# Design review: a minibinder against an IS200-like transposase domain

The site on this transposase IS200-like domain-containing protein poses a problem of mixed chemistry. Its helices present alanine, glycine, isoleucine and aromatic rings among amides and charges of both signs. A binder has to cover the nonpolar surface without leaving polar groups buried and unpaired. The candidate is a 93-residue minibinder that approaches with its β-strands. All structures and binding outcomes described here are computational predictions, not measurements.

Target sequence: MANTYSKLYTHIVFSTKHREPWLGADVRPKVWAYMSGIVENKDCTLVLANGWVDHAHLLVIRKPKVSESDLVGPVKSNSSRWIREQWPGMRRFAWQDGFAAFSVSHSKVDDVRRYIQNQESHHGRVSYESEFLGLLKKHGVEYDRRYVFDDGAVIAG

Starting binder sequence: DDEDDFIIKEFEITYEGKEIKVLGIIVSPDGNEYNVSVLLEKAPDEEKLEKAITKKVTKKIKEKYKVKLSKITVRKHEVENDIVFTLKLKKKE

Here is the predicted structure of the unmutated complex.
Amino acid sequence: MANTYSKLYTHIVFSTKHREPWLGADVRPKVWAYMSGIVENKDCTLVLANGWVDHAHLLVIRKPKVSESDLVGPVKSNSSRWIREQWPGMRRFAWQDGFAAFSVSHSKVDDVRRYIQNQESHHGRVSYESEFLGLLKKHGVEYDRRYVFDDGAVIAG
Amino acid sequence: DDEDDFIIKEFEITYEGKEIKVLGIIVSPDGNEYNVSVLLEKAPDEEKLEKAITKKVTKKIKEKYKVKLSKITVRKHEVENDIVFTLKLKKKE
Repeated sequence: MANTYSKLYTHIVFSTKHREPWLGADVRPKVWAYMSGIVENKDCTLVLANGWVDHAHLLVIRKPKVSESDLVGPVKSNSSRWIREQWPGMRRFAWQDGFAAFSVSHSKVDDVRRYIQNQESHHGRVSYESEFLGLLKKHGVEYDRRYVFDDGAVIAG
Repeated sequence: DDEDDFIIKEFEITYEGKEIKVLGIIVSPDGNEYNVSVLLEKAPDEEKLEKAITKKVTKKIKEKYKVKLSKITVRKHEVENDIVFTLKLKKKE
């Protein structure tokens, strides 16, 4: 609408099913490029995608009418089908059900972008599970420890 | 909930006598528009290539959906060493 102004940065995180380490170095960059196309087709902007062998981080700018679910759904379903078609050894590839989404203020965008850029270095020291729980805690998101990781959960503390 | 299509191996681009590898094509119908992203592996960021892609995508959309188009815009961006062309094709009223 004409006089509507928005810049909605969202940090989205999700893992491969059962956190299987599917995403090797030759695969990851192409997956991020493909996700960029899906995001752009929804009139959103992919600022950055990165991740590790078992998960993805996306920093997106969303249109007001596009919910996180309306964006992440197609990103996951379309990319998983594409991955299975591109690599014969990945015919069983799947993303885990669910995702986390966190709002990002404009003043924090550079910090989040740097965090996402450094995923390889970060996961030399920190598991996805620890990272994910840390993000939930940092953003004040409540969760049921029994169900946070679909397969019987790794519960810290 | 319009269907997204994959056009893999049936969308070939030849540029300067060489076949350009297409990593994927994503077609997203949305009301009076079609959003199409074409992913190219290690392709040059050149105007001639962009025009060739636009022409071929436009032809495919017209044929698949039996529509006339009134406006076409193209955006491009790079992800690592790959280039993504995103076309917005507006249906003629």

Target residues are always labelled as such, and all others belong to the binder. Each mutant is built on and compared with the reference, meaning the best design so far.

## The sheet face and its flanking strands

The first mutant, F to V at position 6, is predicted to be neutral, and the starting design remains the reference. F6 only grazes target N78 and R81, and valine makes no lasting contact, so the ring appears to contribute little.

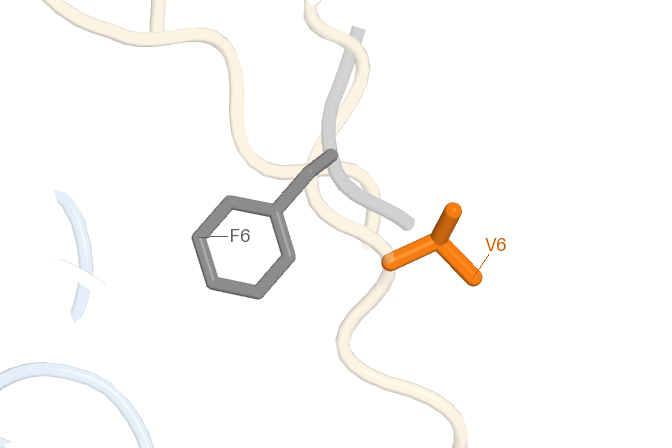
F to V at position 6, with the old binder overlaid on the new pose, the old side chain gray and the new orange; target residues, otherwise blue, are too distant to appear. Dashes in these pictures mark polar contacts in a single prediction; some don't hold up in repeat predictions, and the text doesn't count them.

Combining I to F at position 8 with S to E at position 37 is predicted to be strongly deleterious. No reliable binding pose emerges. In the reference, I8 has no stable contact, while S37 lies against target G37 and hydrogen-bonds to its backbone and to target N41. A long, charged glutamate probably fits poorly there, though its effect is not isolated.

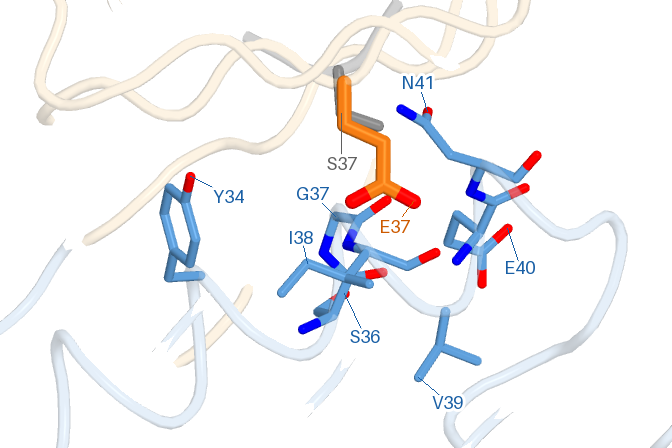
S to E at position 37, overlaid on the earlier pose near target Y34, G37, E40 and N41.

I to W at position 26 with K to E at position 88 is also predicted to be strongly deleterious, leaving the binder's placement uncertain. I26 normally rests on target Y34, G37 and I38, where tryptophan may be too bulky. K88 forms a salt bridge with target D43, which glutamate would be expected to repel. Either could be responsible.

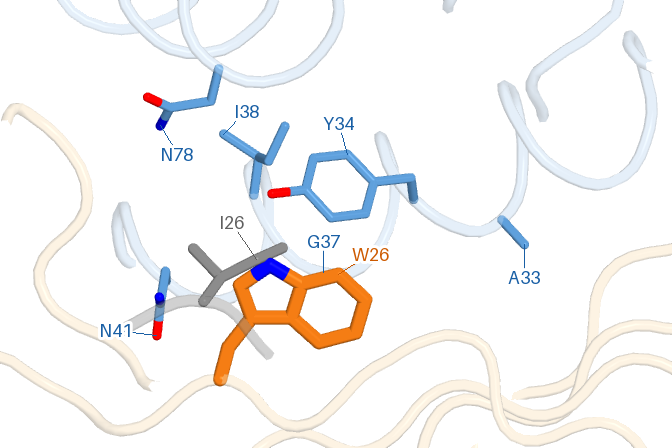
I to W at position 26, with target A33, Y34, G37, I38, N41 and N78.

For G to A at position 24 with L to Y at position 39, the prediction is strongly deleterious, again without a dependable pose. G24 lies just within reach of target Y34 and W82, and L39 covers target A33 and Y34. Both substitutions add volume near the same tyrosine, which suggests crowding.

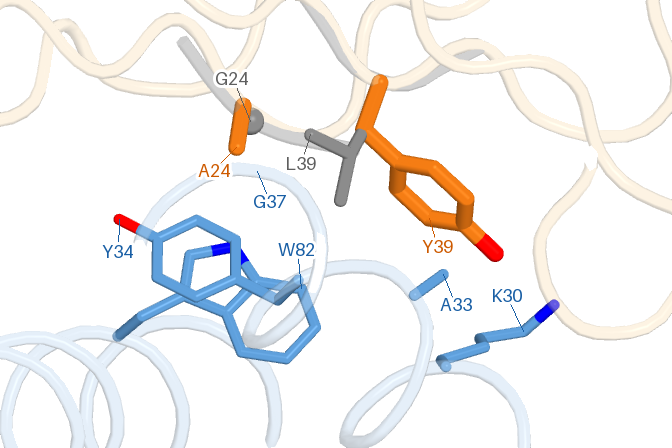
G to A at position 24 and L to Y at position 39, overlaid on the earlier pose near target A33, Y34 and W82.

I to H at position 26 plus V to T at position 27 is predicted to be deleterious. Histidine touches target Y34 and N41 but gives up target G37 and I38, while position 27 stays marginal. The binder shifts, and S28 loses its hydrogen bond to target N41. A polar ring seems a poor replacement for isoleucine on this patch.

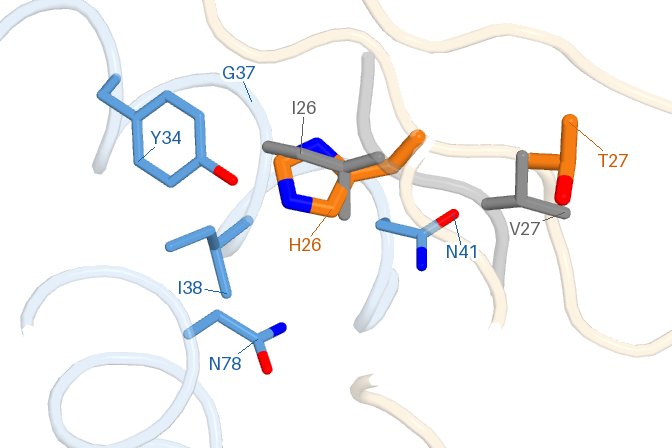
I to H at position 26 and V to T at position 27, with target Y34, G37, I38, N41 and N78.

## The edge near target K30

Together, E to L at position 41 and E to R at position 80 are predicted to be strongly deleterious. The salt bridge from E41 to target K30 disappears, and position 80 leaves target P29 to hydrogen-bond with target S36 and the backbone of target L46. The pose moves and L23 loses its contacts, so the new bonds apparently fail to compensate.

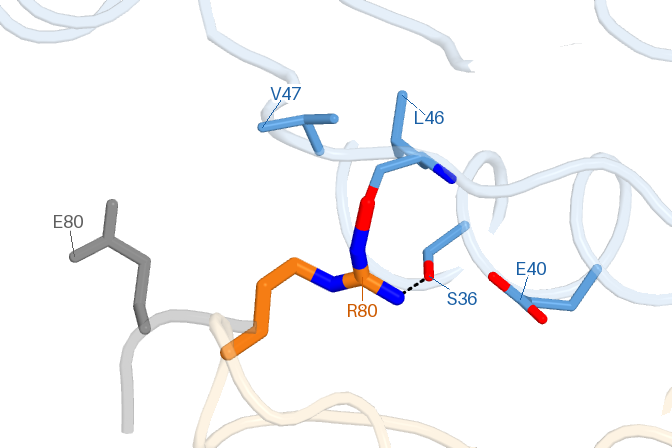
E to R at position 80, with the old binder overlaid on the new pose near target S36, E40, L46 and V47.

On its own, L to G at position 23 is predicted to be strongly deleterious. Leucine leans on target K30 and makes a backbone hydrogen bond to target W82. Glycine loses that bond and most of the packing, and the binder shifts, drawing I26 off target G37 and I38. Its flexibility may loosen the strand.

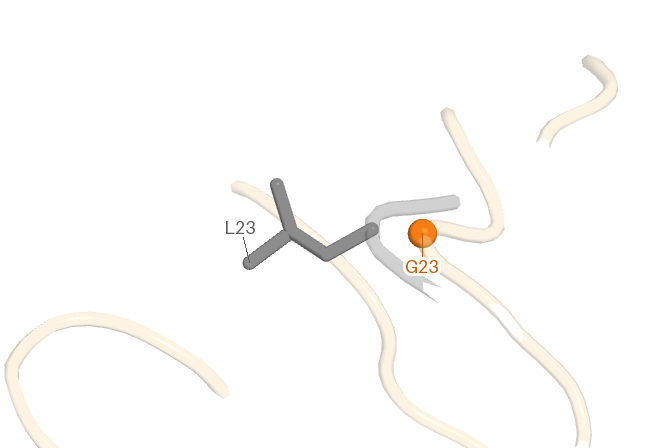
L to G at position 23, with the old binder overlaid on the new pose and no target residue in range.

## The supporting helix and the patch around target A33

K to V at position 60 is predicted to be beneficial, and this mutant becomes the reference. The position lies in the binder's helix, and neither residue makes a stable target contact. Elsewhere, L39 gains packing against target W82 and H77 loses packing against target E40. The contacts do not clearly explain the gain.

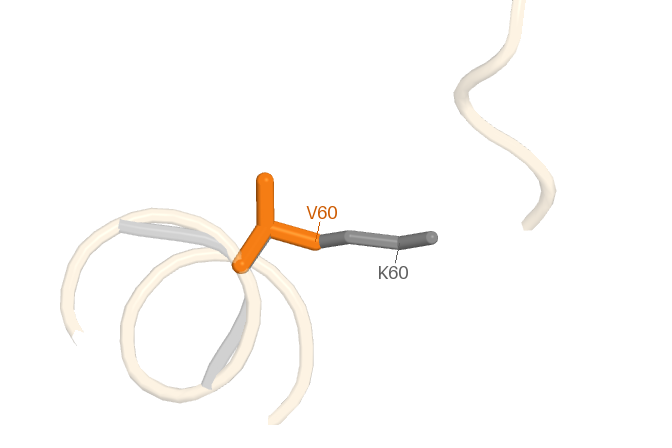
K to V at position 60, with no target residue near enough to show.

V to F at position 79 with F to Y at position 85 is predicted to be beneficial, and both are carried forward. Valine touches only target A33, whereas phenylalanine also reaches target S36, plausibly because these small residues leave room for a ring. Position 85 makes no lasting contact but could act indirectly. Meanwhile, I26 trades target G37 and I38 for target N78, and D5 and I7 engage target N78 and R81, respectively.

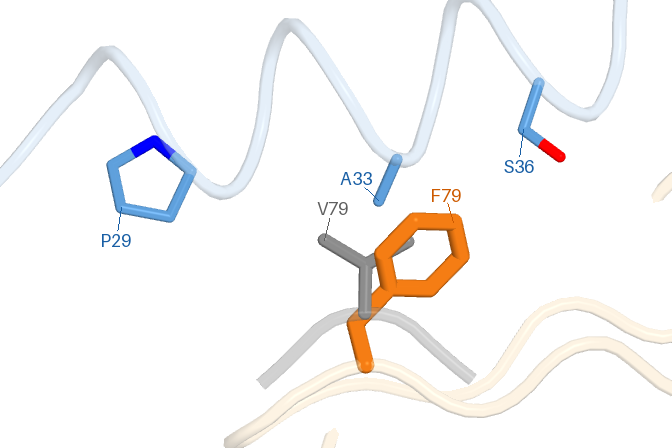
V to F at position 79, with target P29, A33 and S36.

The mutant with I to L at position 8 and L to I at position 23 is predicted to be neutral and is not kept. Position 8 stays out of the interface. Isoleucine preserves leucine's contacts and adds packing against target W82, so either aliphatic residue seems adequate.

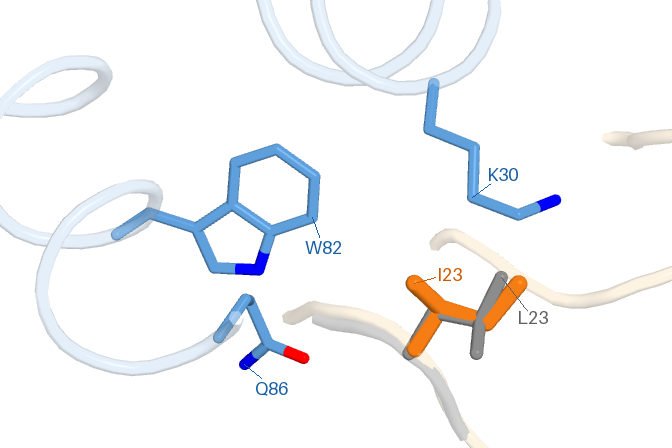
L to I at position 23, with target K30, W82 and Q86.

Pairing K to R at position 9 with F to M at position 79 is predicted to be deleterious. Arginine fails to keep the salt bridge between loop residue K9 and target E85, and I7 comes away from target R81 and W82. Methionine still covers target A33 and S36 and adds target W32, so the cost may lie around position 9, or in replacing a rigid ring with a flexible chain.

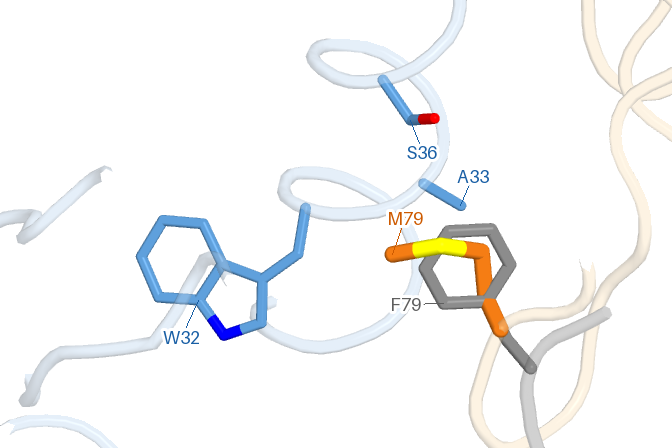
F to M at position 79, with target W32, A33 and S36.

L to Q at position 23 with K to R at position 88 is predicted to be strongly deleterious. Glutamine keeps the backbone bond to target W82 but exchanges packing against target K30 for a hydrogen bond. Arginine retains the salt bridge to target D43, while K9 loses its bridge to target E85. These modest changes only partly explain so large a drop.

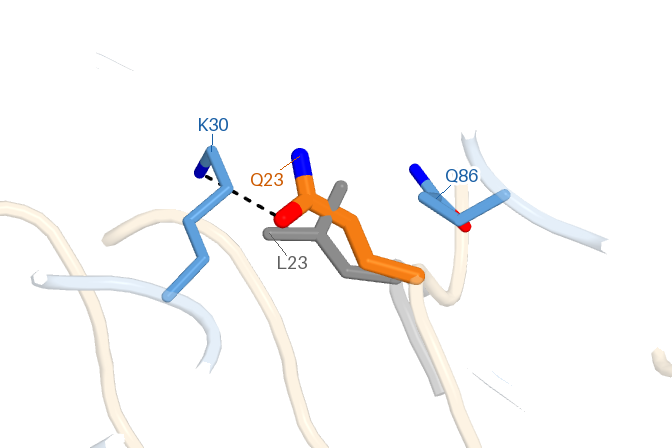
L to Q at position 23, with target K30 and Q86.

## The centre, over target G37

S to E at position 37, this time with V to I at position 84, is predicted to be strongly deleterious. The complex has no trustworthy pose. V84 sits against target A33, where isoleucine could be cramped, but two similar failures now share glutamate. That points to a penalty for burying its charge against target G37.

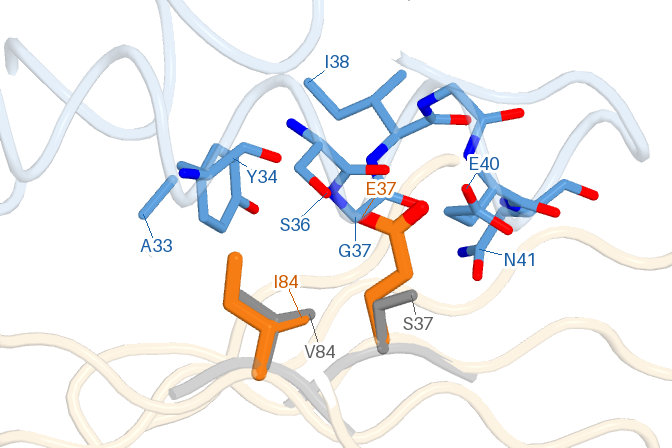
S to E at position 37 and V to I at position 84, overlaid on the earlier pose near target A33, G37, E40 and N41.

S to E at position 28 with S to V at position 37 is predicted to be beneficial and gives the new reference. Both positions give up hydrogen bonds to target N41. E28 only brushes the target, but V37 nestles against target Y34, G37 and I38. New salt bridges join D5 to target R81 and D30 to target K42, although D5 loses its earlier partners. Valine is compact, nonpolar and suited to strands, making it the likelier contributor, but it is not tested alone.

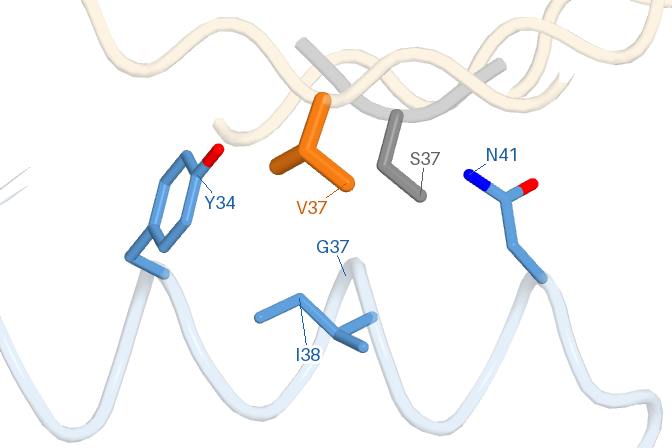
S to V at position 37, with target Y34, G37, I38 and N41.

## The helix bearing target W82, and the periphery

K to F at position 9 alongside I to S at position 26 is predicted to be strongly deleterious. Phenylalanine forfeits the salt bridge to target E85. I26 by now lies against target N78, R81 and W82, and serine abandons these for target Y34. Lost charge pairing and lost nonpolar bulk may both matter.

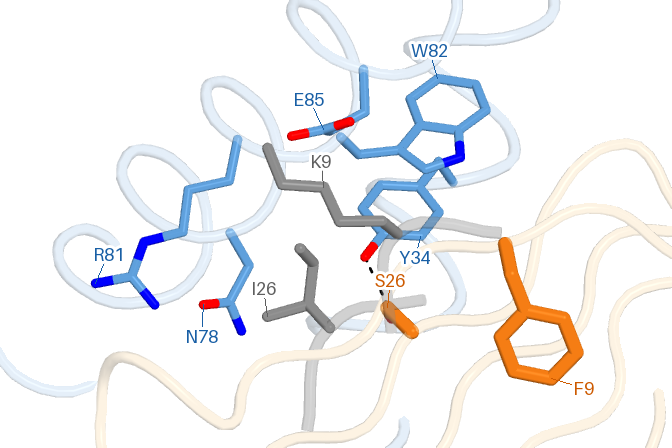
K to F at position 9 and I to S at position 26, with target Y34, N78, R81, W82 and E85.

L to P at position 23 is predicted to be neutral, so the reference stands. Here L23 offers only a backbone hydrogen bond to target Q86. Proline loses it, but G24 forms one instead. The position probably tolerates this because leucine no longer rests on target K30.

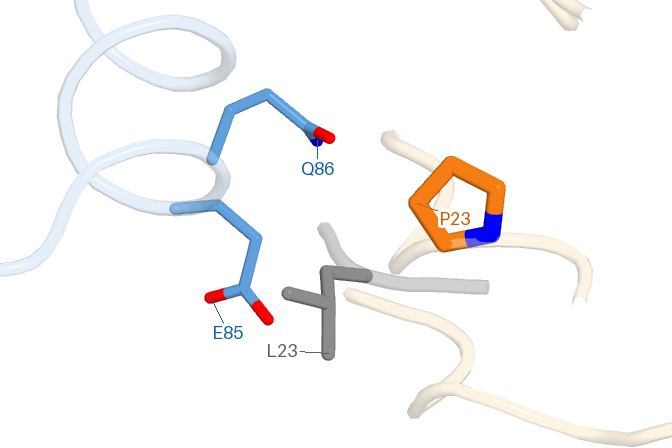
L to P at position 23, with target E85 and Q86.

The prediction for L to H at position 87 is neutral, and leucine stays. Both residues merely skim target N41, consistent with a minor role at the interface.

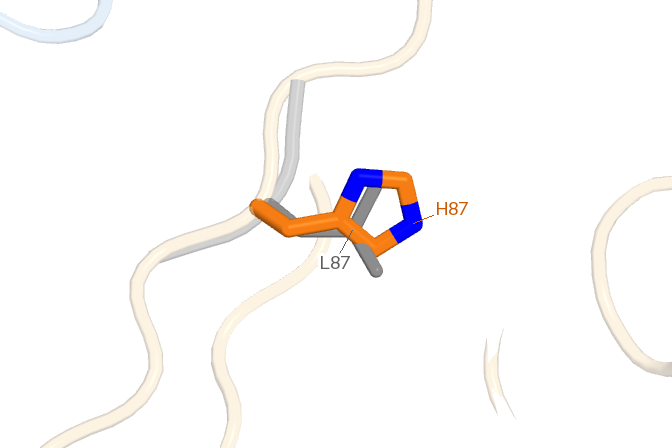
L to H at position 87, with no target residue close enough to draw.

## What the target wants from a binder

The best design carries S to E at position 28, S to V at position 37, K to V at position 60, V to F at position 79 and F to Y at position 85. It is predicted to be far better than the start, with a confidently modelled interface.

Final binder sequence: DDEDDFIIKEFEITYEGKEIKVLGIIVEPDGNEYNVVVLLEKAPDEEKLEKAITKKVTKVIKEKYKVKLSKITVRKHEFENDIVYTLKLKKKE

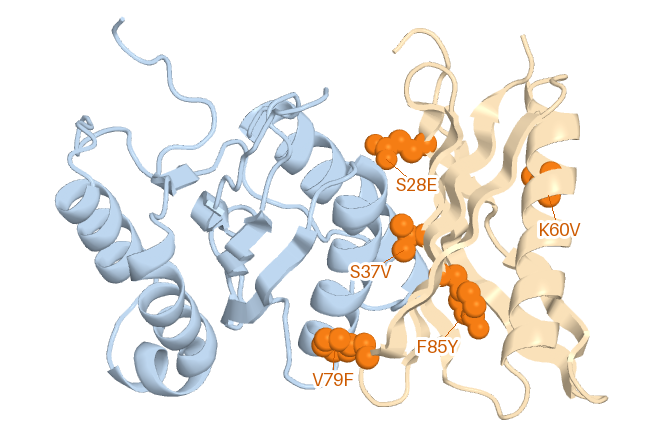
The whole final complex, with the target pale blue, the binder pale orange and side chains that differ from the start as orange spheres.

The predictions favor a sheet with a closely fitted aliphatic centre: valine at position 37 over target Y34, G37 and I38, with isoleucine at 26 and leucine at 39 against target W82. Phenylalanine at 79 and valine at 84 cover target A33. Position 23 favors leucine or isoleucine in poses where it lies against target K30.

Around this centre, the favored design pairs complementary charges: D5 with target R81, K9 with target E85, D30 with target K42, R75 with target E40 and D82 with target K30.

The predictions disfavor glutamate at 37, bulky or polar residues at 26, added bulk at 24 and 39 together, and glycine or glutamine at 23 while it faces target K30. Removing salt bridges also warrants caution. Of these warnings, only glycine at 23 rests on a single substitution, and the rest are inferred from pairs.